# Antibody edits against an SGNH hydrolase-type esterase domain

The target is an SGNH hydrolase-type esterase domain-containing protein from a Gemmatimonadota bacterium.

Target sequence: MSQYWIEDGQTLLFIGDSITDCGRRGAEAPLGNGYVRLFTELATARFSERRVRYINKGIGGNRVTDLADRWQDDVLYHRPDRLSVKIGINDLHSHLRGAEDSVDPARFAAVYEQILEITHDNL

Starting antibody Fv, numbered sequentially along each chain: VH: EVQLVESGGGLVKPGGSLKLSCAASGFKINEKQMSWVRQTPEKRLEWVAMIGYEESRKYYPDSVKGRFTISRDNAKNTLYLQMSSLRSEDTAMYYCARADMAPPRGYWGQGTLVTVSS VL: DIQMTQSPASQSASLGESVTITCLASQTIRRSLAWYQQKPGKSPQLLIYAADLLADGVPSRFSGSGSGTKFSFKISSLQAEDFVSYYCQQERKLPFTFGGGTKLEIK

A model of the two together, with the target as the first chain:
């Protein structure tokens, strides 16, 4: 058994906002030029014998509610073995501004739990 | 202001084809996941198609898979439902819909009626 | 497919009363349930999502509860405009299926 939680033939999917996006939808496709690429390069160098599929689904400006709105197509379709979710900064900023459509902490928690439950039940 | 306006419904014979349109305004149709939902004469609601926005993958229930095709034209900001091999049980009001989680709302059009009859 | 069994199919009540509508899922949907209101001649409108969270602009007399397979929707202090139809929908797994609906009628 590997001491590393990602095994040969597995898929690791990253989803989040601009910190995850990092140009993955443009000139730096498909992984962007941020932490996803750095992680992928380091992991590949260290575990070169493992053929891991890395998917970046970050979209700049996203809040947890945007993740929920695209979860079927961007996450569940890919059936990832491992999932990294990095979200919340844009939810916090809209809440602190008092925006009418803000995602307060309770709504954030409920939506985040919902997408995790859907993921658990479908993967 | 978000608006969805369906069109293209009408009377069609069994085995026929029809293409529905949903004109969107107040948002770009390629930035949201979109659905078609129908309501039968018995008032039963059925989801019949969904399209993702970035990858544009298409999803259907078994009842319409292979007969219906969802698509969109980003330049016209319009969603489509191409229906073929129509059956009497496809008679329904067809709505296009968008679900938002912030604010949590269901945006639905007014619907367009499809009647499949001899 | 996940079947949603909604009851009752119709319900009579008077202004100011409370009513409860139930949806049963054929397998667990955890908290992935929405409730819709549909006025005659109009499209459905979202009232409740995630089983118990009110959609934007929805009056507090509407509430939802439940998890797993059994869900309840309650209207407290019925108003004249509430005597319309209501539907539940599961959002856990494709195809996203609806309950059969409940028509609420004034006594």
């Amino acid at each position: 058994m590997s001491q590393y939680w990602i095994e040969d033939g597995q898929t690791l999917l990253f989803i989040g906002d601009s910190i995850t996006d990092c140009g993955r939808r443009g000139a730096e496709a498909p992984l962007g030029n941020g932490y996803v690429r750095l992680f992928t390069e380091l992991a590949t160098a260290r575990f070169s014998e493992r053929r891991v599929r890395y998917i970046n689904k970050g979209i700049g400006g996203n809040r947890v509610t945007d993740l929920a709105d695209r979860w079927q197509d961007d996450v569940l379709y890919h059936r990832p073995d491992r999932l990294s979710v990095k979200i919340g900064i844009n939810d916090l900023h809209s809440h602190l501004r008092g925006a009418e459509d803000s995602v307060d902490p309770a709504r954030f928690a409920a939506v985040y739990e919902q997408i995790l439950e859907i993921t658990h039940d479908n993967l | 202001e978000v608006q969805l306006v369906e069109s293209g419904g009408g009377l069609v014979k069994p085995g026929g084809s029809l293409k529905l349109s949903c004109a969107a305004s107040g948002f770009k149709i390629n930035e949201k996941q979109m659905s078609w939902v129908r309501q039968t004469p018995e008032k039963r609601l059925e989801w019949v198609a969904m399209i993702g926005y970035e990858e544009s993958r298409k999803y259907y229930p078994d009842s319409v898979k292979g007969r219906f095709t969802i698509s969109r034209d980003n330049a016209k900001n319009t969603l489509y439902l191409q229906m073929s091999s129509l059956r009497s049980e496809d008679t329904a009001m067809y709505y296009c819909a968008r679900a938002d989680m912030a604010p949590p709302r269901g945006y639905w059009g007014q619907g367009t009626l499809v009647t499949v009859s001899s | 497919d996940i079947q949603m069994t909604q009851s009752p199919a119709s319900q009579s009540a008077s202004l100011g009363e409370s009513v409860t509508i139930t949806c049963l899922a054929s397998q667990t949907i955890r908290r992935s349930l929405a409730w819709y209101q549909q006025k005659p001649g109009k499209s459905p409108q979202l009232l409740i999502y995630a089983a118990d969270l009110l959609a934007d602009g929805v009056p507090s007399r509407f509430s939802g509860s439940g998890s797993g397979t059994k869900f309840s929707f309650k209207i407290s202090s019925l108003q004249a405009e509430d005597f319309v139809s209501y539907y539940c929908q599961q959002e856990r797994k494709l195809p996203f299926t609806f309950g059969g609906g409940t028509k609420l009628e004034i006594k």

All structures, and all verdicts on whether an edit strengthens, weakens or preserves binding, are computed rather than measured.

## Trial 1: heavy-chain Y59R and light-chain R30K/R31K/S32G

This form of the binder is predicted to grip the target far less tightly than the starting design, which remains the reference. Heavy-chain Y59 normally lies against target Q72, D73 and Y77, hydrogen-bonding to D73. Light-chain R30 forms a salt bridge with target D121 and a hydrogen bond with H120, while light-chain R31 and S32 only graze the surface. The edited binder cannot be placed reliably, so disruption of the Y59 and R30 contacts is only a plausible cause.

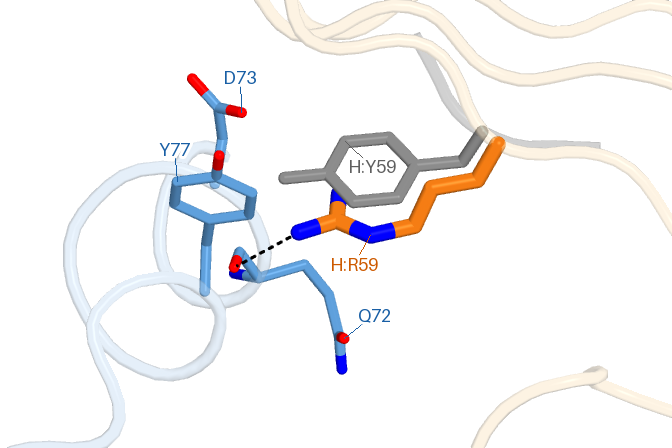
Heavy-chain Y59R near target Q72, D73 and Y77, with the old side chain gray, the new one orange and target residues blue. These views use one predicted model apiece and draw its polar contacts as dashes; some don't hold up in repeat predictions, and the text doesn't count them.

## Trial 2: heavy-chain Y53H

In predicted binding, Y53H roughly matches the reference and is not kept. Tyrosine rests against target I59 and R70 and hydrogen-bonds to R70. The smaller histidine retains only the packing against R70, suggesting that the other contacts contribute little.

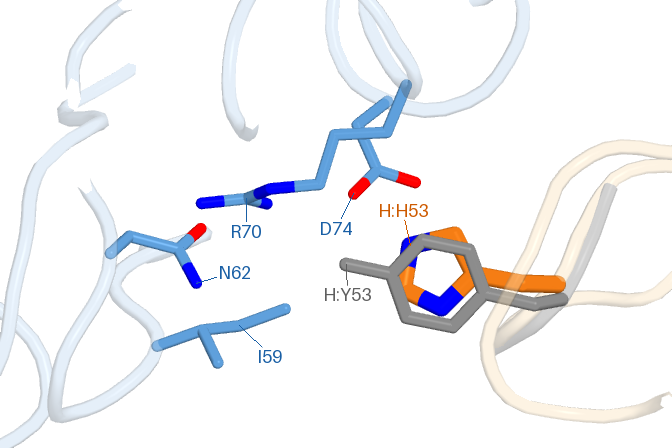
Heavy-chain Y53H with target I59, N62, R70 and D74.

## Trial 3: light-chain R92N

Following R92N, the complex shows greatly improved predicted binding, and this design becomes the reference. Asparagine replaces arginine's salt bridge to target D121 with a hydrogen bond and keeps the backbone bond to target N122. Neighboring light-chain K93 gains a hydrogen bond to the D121 backbone, although heavy-chain Y53 loses its bond to target R70. Since light-chain R30 already pairs with D121, a compact neutral amide may fit here better than a second long cation.

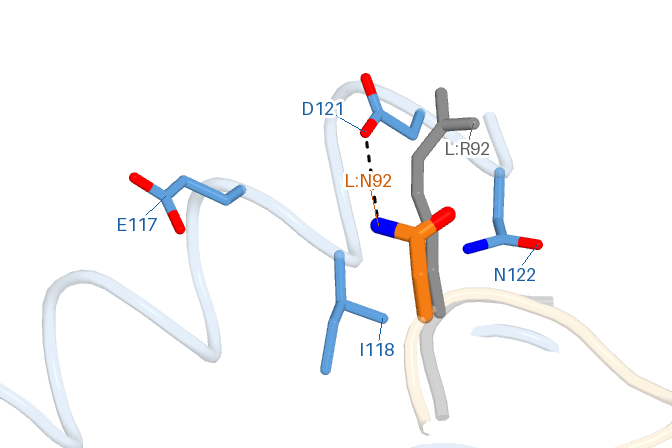
Light-chain R92N with target E117, I118, D121 and N122.

## Trial 4: heavy-chain G52N

The G52N form is expected to hold the target much less tightly and is set aside. Glycine, in CDR-H2, scarcely reaches target D73, whereas asparagine presses against it and forms a hydrogen bond. However, heavy-chain E55 loses its salt bridge to target K57, heavy-chain R57 its bond to the D73 backbone, and heavy-chain M50 its contact with target Q72. The added side chain appears to unsettle the loop.

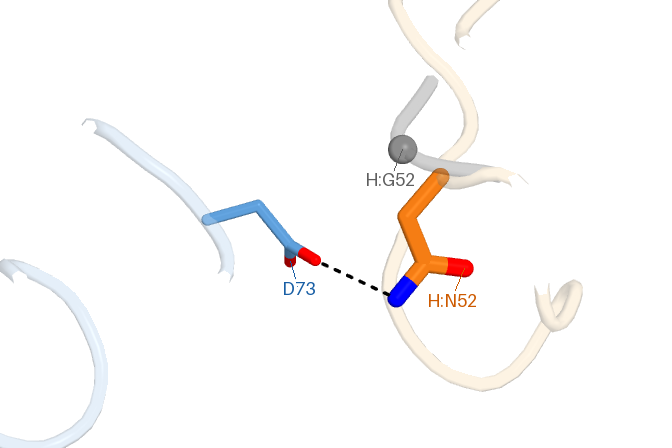
Heavy-chain G52N beside target D73.

## Trial 5: light-chain F96Y

Against the reference, F96Y stands about level in predicted binding and is not adopted. Phenylalanine makes no lasting target contact, and tyrosine merely brushes target Q72 without finding a hydrogen-bond partner there.

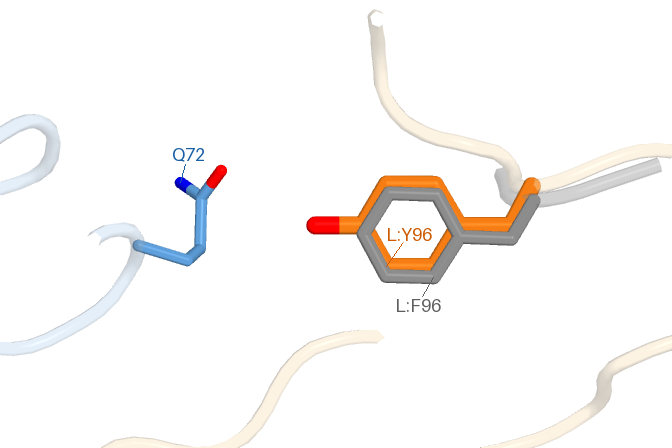
Light-chain F96Y near target Q72.

## Trial 6: heavy-chain K32R/D100Q/M101Y and light-chain L53M

After these edits, the complex shows improved predicted binding, and all four pass into the new reference. In CDR-H3, D100Q removes a negative charge near target D69, and the new residue's backbone bonds to D69. M101Y retains contact with target T65 and a backbone bond to D69, adds packing against A68, D69 and Q114, and hydrogen-bonds to Q114.

Light-chain M53 extends leucine's contact with target A110 to A106 and R107, and light-chain R31 gains a salt bridge to target E113. Heavy-chain R32 has no steady target contact. Reduced repulsion and broader packing could both help, but no edit is isolated.

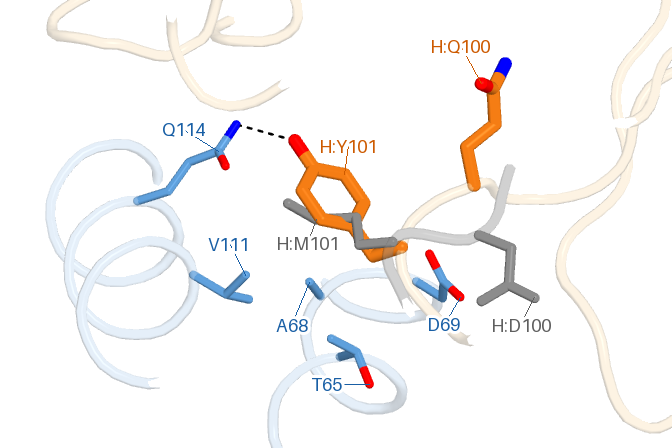
Heavy-chain M101Y and D100Q with target T65, A68, D69, V111 and Q114.

## Trial 7: heavy-chain E54H/E55H/R57W and light-chain R31Y

This variant is predicted to grip far more weakly, so the reference stands. Each edit removes salt bridges: heavy-chain E54 to target R24 and K57, E55 to target K57, R57 to target D73, and light-chain R31 to target E113 and E117. Tryptophan lies against target Q72 and Y77, but the other new rings make little or no contact. Heavy-chain Y59 also loses its bond to D73. Aromatic surface seems a poor substitute for these complementary charges.

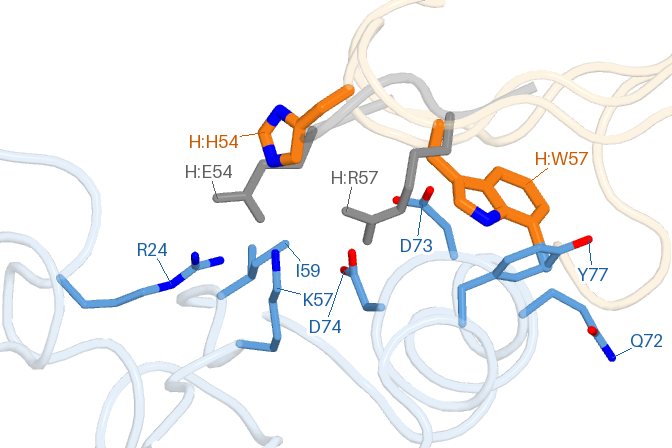
Heavy-chain R57W and E54H with target R24, K57, I59, Q72, D73, D74 and Y77.

## Trial 8: heavy-chain G52N/E55G/S56D/A99G

The set falls well short of the reference in predicted binding and is dropped. Heavy-chain N52 again bonds to target D73, but E55G gives up the salt bridge to target K57, and A99G loosens contact with target D69. The aspartate at position 56 finds no steady partner. G52N was costly alone, so the others' share is uncertain.

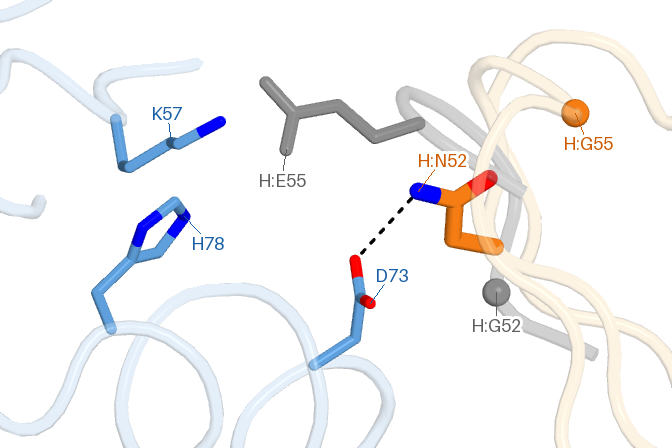
Heavy-chain G52N and E55G with target K57, D73 and H78.

## Trial 9: heavy-chain R57T and light-chain R30Y/A50Q/K93L

With these edits, the complex shows severely impaired predicted binding, and the reference is retained. The replaced arginines had formed salt bridges with target D73 and D121, respectively. Light-chain K93 had bonded to the D121 backbone, and light-chain A50 had skimmed target Q114. No dependable arrangement emerges for the variant, so losing both charged anchors is a likely but unproven explanation.

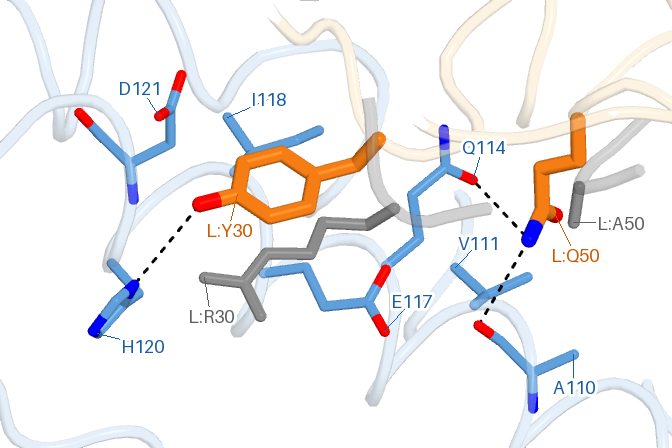
Light-chain R30Y and A50Q with target A110, V111, Q114, E117, I118, H120 and D121.

## Trial 10: heavy-chain R57Q/A99T/P103L and light-chain N92K

The resulting binder is modelled as gripping much less tightly and is discarded. Heavy-chain Q57 still rests against target D73 and Y77 but cannot form arginine's salt bridge. Heavy-chain A99T and P103L lose contact with target D69 and D101, respectively. Light-chain K92 restores a salt bridge to target D121 in place of asparagine's hydrogen bond. The result agrees with the earlier preference for asparagine, though any of these edits could contribute.

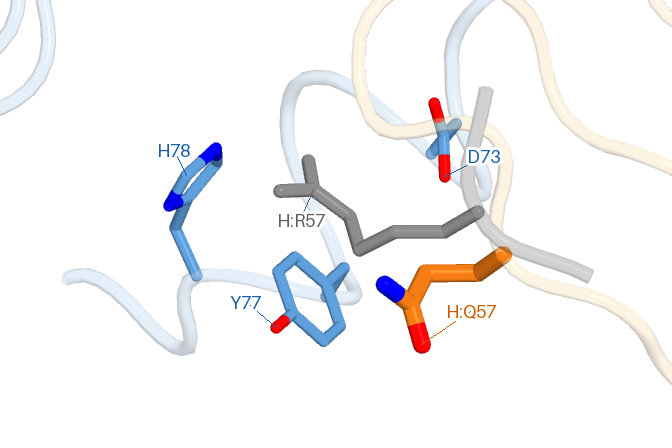
Heavy-chain R57Q with target D73, Y77 and H78.

## Trial 11: heavy-chain G52N

Applied to the current reference, G52N underperforms it by a wide predicted margin and is not kept. Asparagine again bonds to target D73, while heavy-chain R57 comes close to the like-charged target K57 and heavy-chain Q33 loses packing against target D69. The lost contacts differ from those in trial 4, but both results suggest that a side chain here disturbs its neighbors.

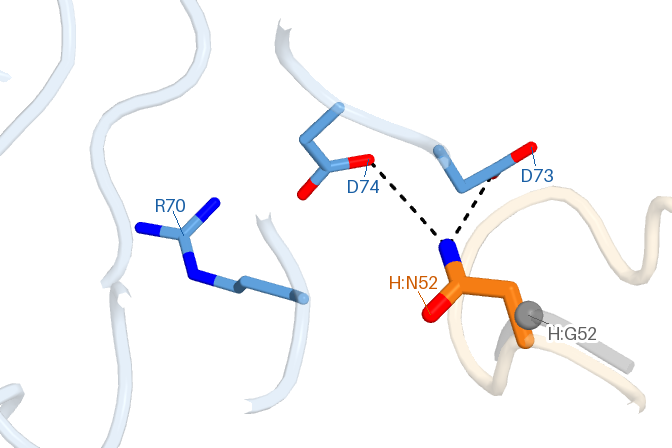
Heavy-chain G52N with target R70, D73 and D74.

## Trial 12: heavy-chain G52S/P103V and light-chain R30K/D56M

Following this set, predicted binding is greatly impaired, leaving the reference unchanged. Heavy-chain S52 lies against target D73, while heavy-chain Y59 loses its packing there. Heavy-chain P103V gives up contact with target D101. Light-chain K30 keeps the salt bridge to target D121 but lacks arginine's bond to H120. Light-chain D56M trades a salt bridge with target R107 for contact with D101. Crowding at position 52 would fit earlier trials, but serine is not tested alone.

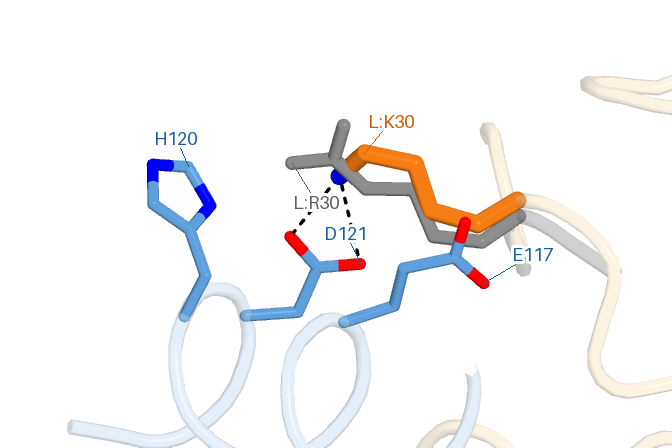
Light-chain R30K with target E117, H120 and D121.

## Trial 13: light-chain D56M

The D56M form is predicted to grip about as tightly as the reference and is not carried forward. Methionine loses the salt bridge to target R107 but lies along E100, D101 and R107, and light-chain Y49 gains a hydrogen bond to R107. These changes appear to balance, pointing to the other edits as the source of the loss in trial 12.

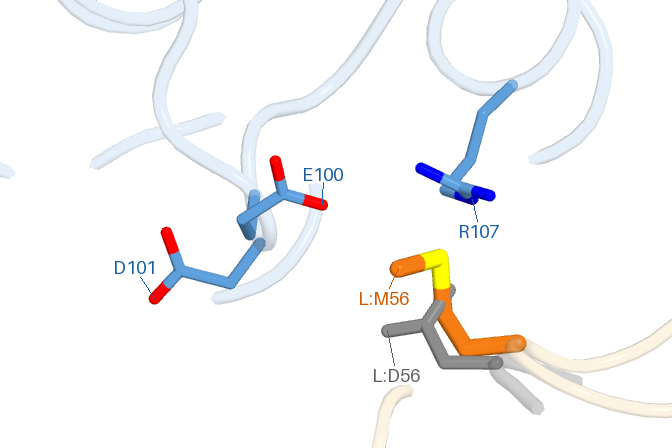
Light-chain D56M with target E100, D101 and R107.

## Trial 14: heavy-chain Q100K

In predicted binding, Q100K is about even with the reference, which stays in place. Both residues bond to target D69 through their backbone, and lysine adds no salt bridge. Elsewhere, light-chain R31 loses its pairing with target E113. A positive charge at position 100 seems to offer no net advantage.

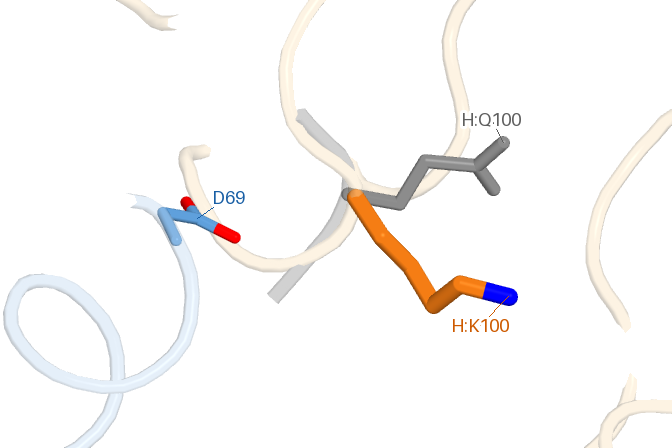
Heavy-chain Q100K beside target D69.

## What the target wants from a binder

The best design comes from trial 6 and is predicted to bind far better than the start. It carries heavy-chain K32R/D100Q/M101Y and light-chain L53M/R92N.

Final sequences: VH: EVQLVESGGGLVKPGGSLKLSCAASGFKINERQMSWVRQTPEKRLEWVAMIGYEESRKYYPDSVKGRFTISRDNAKNTLYLQMSSLRSEDTAMYYCARAQYAPPRGYWGQGTLVTVSS VL: DIQMTQSPASQSASLGESVTITCLASQTIRRSLAWYQQKPGKSPQLLIYAADMLADGVPSRFSGSGSGTKFSFKISSLQAEDFVSYYCQQENKLPFTFGGGTKLEIK

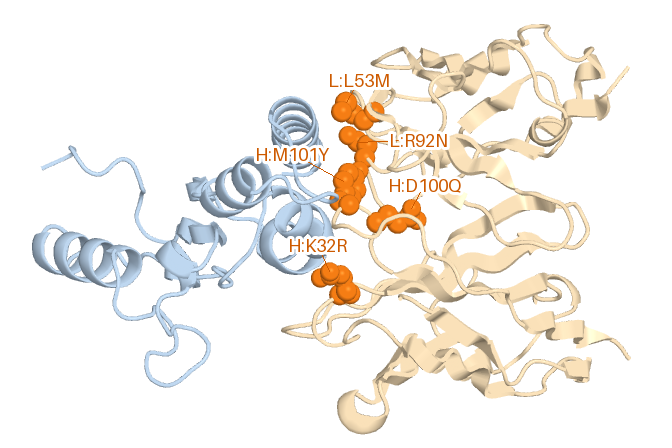
The final complex, with the target pale blue, the binder pale orange and side chains that differ from the start as orange spheres.

The predictions favor a short neutral amide at light-chain 92, beside an arginine at light-chain 30, to engage target D121. Around target D69 and Q114, they favor a non-acidic residue at heavy-chain 100 and tyrosine at 101, with methionine at light-chain 53 near target A110, though these were gained as a group.

Combined edits also support keeping heavy-chain R57 and Y59 against target D73, heavy-chain E54 and E55 against the basic R24/K57 patch, and light-chain R31 against target E113 and E117. Heavy-chain 53 and light-chain 56 and 96 tolerate the replacements tried.

The predictions argue against stripping several charge pairs at once and against replacing heavy-chain G52, where even a new hydrogen bond comes with much weaker modelled binding.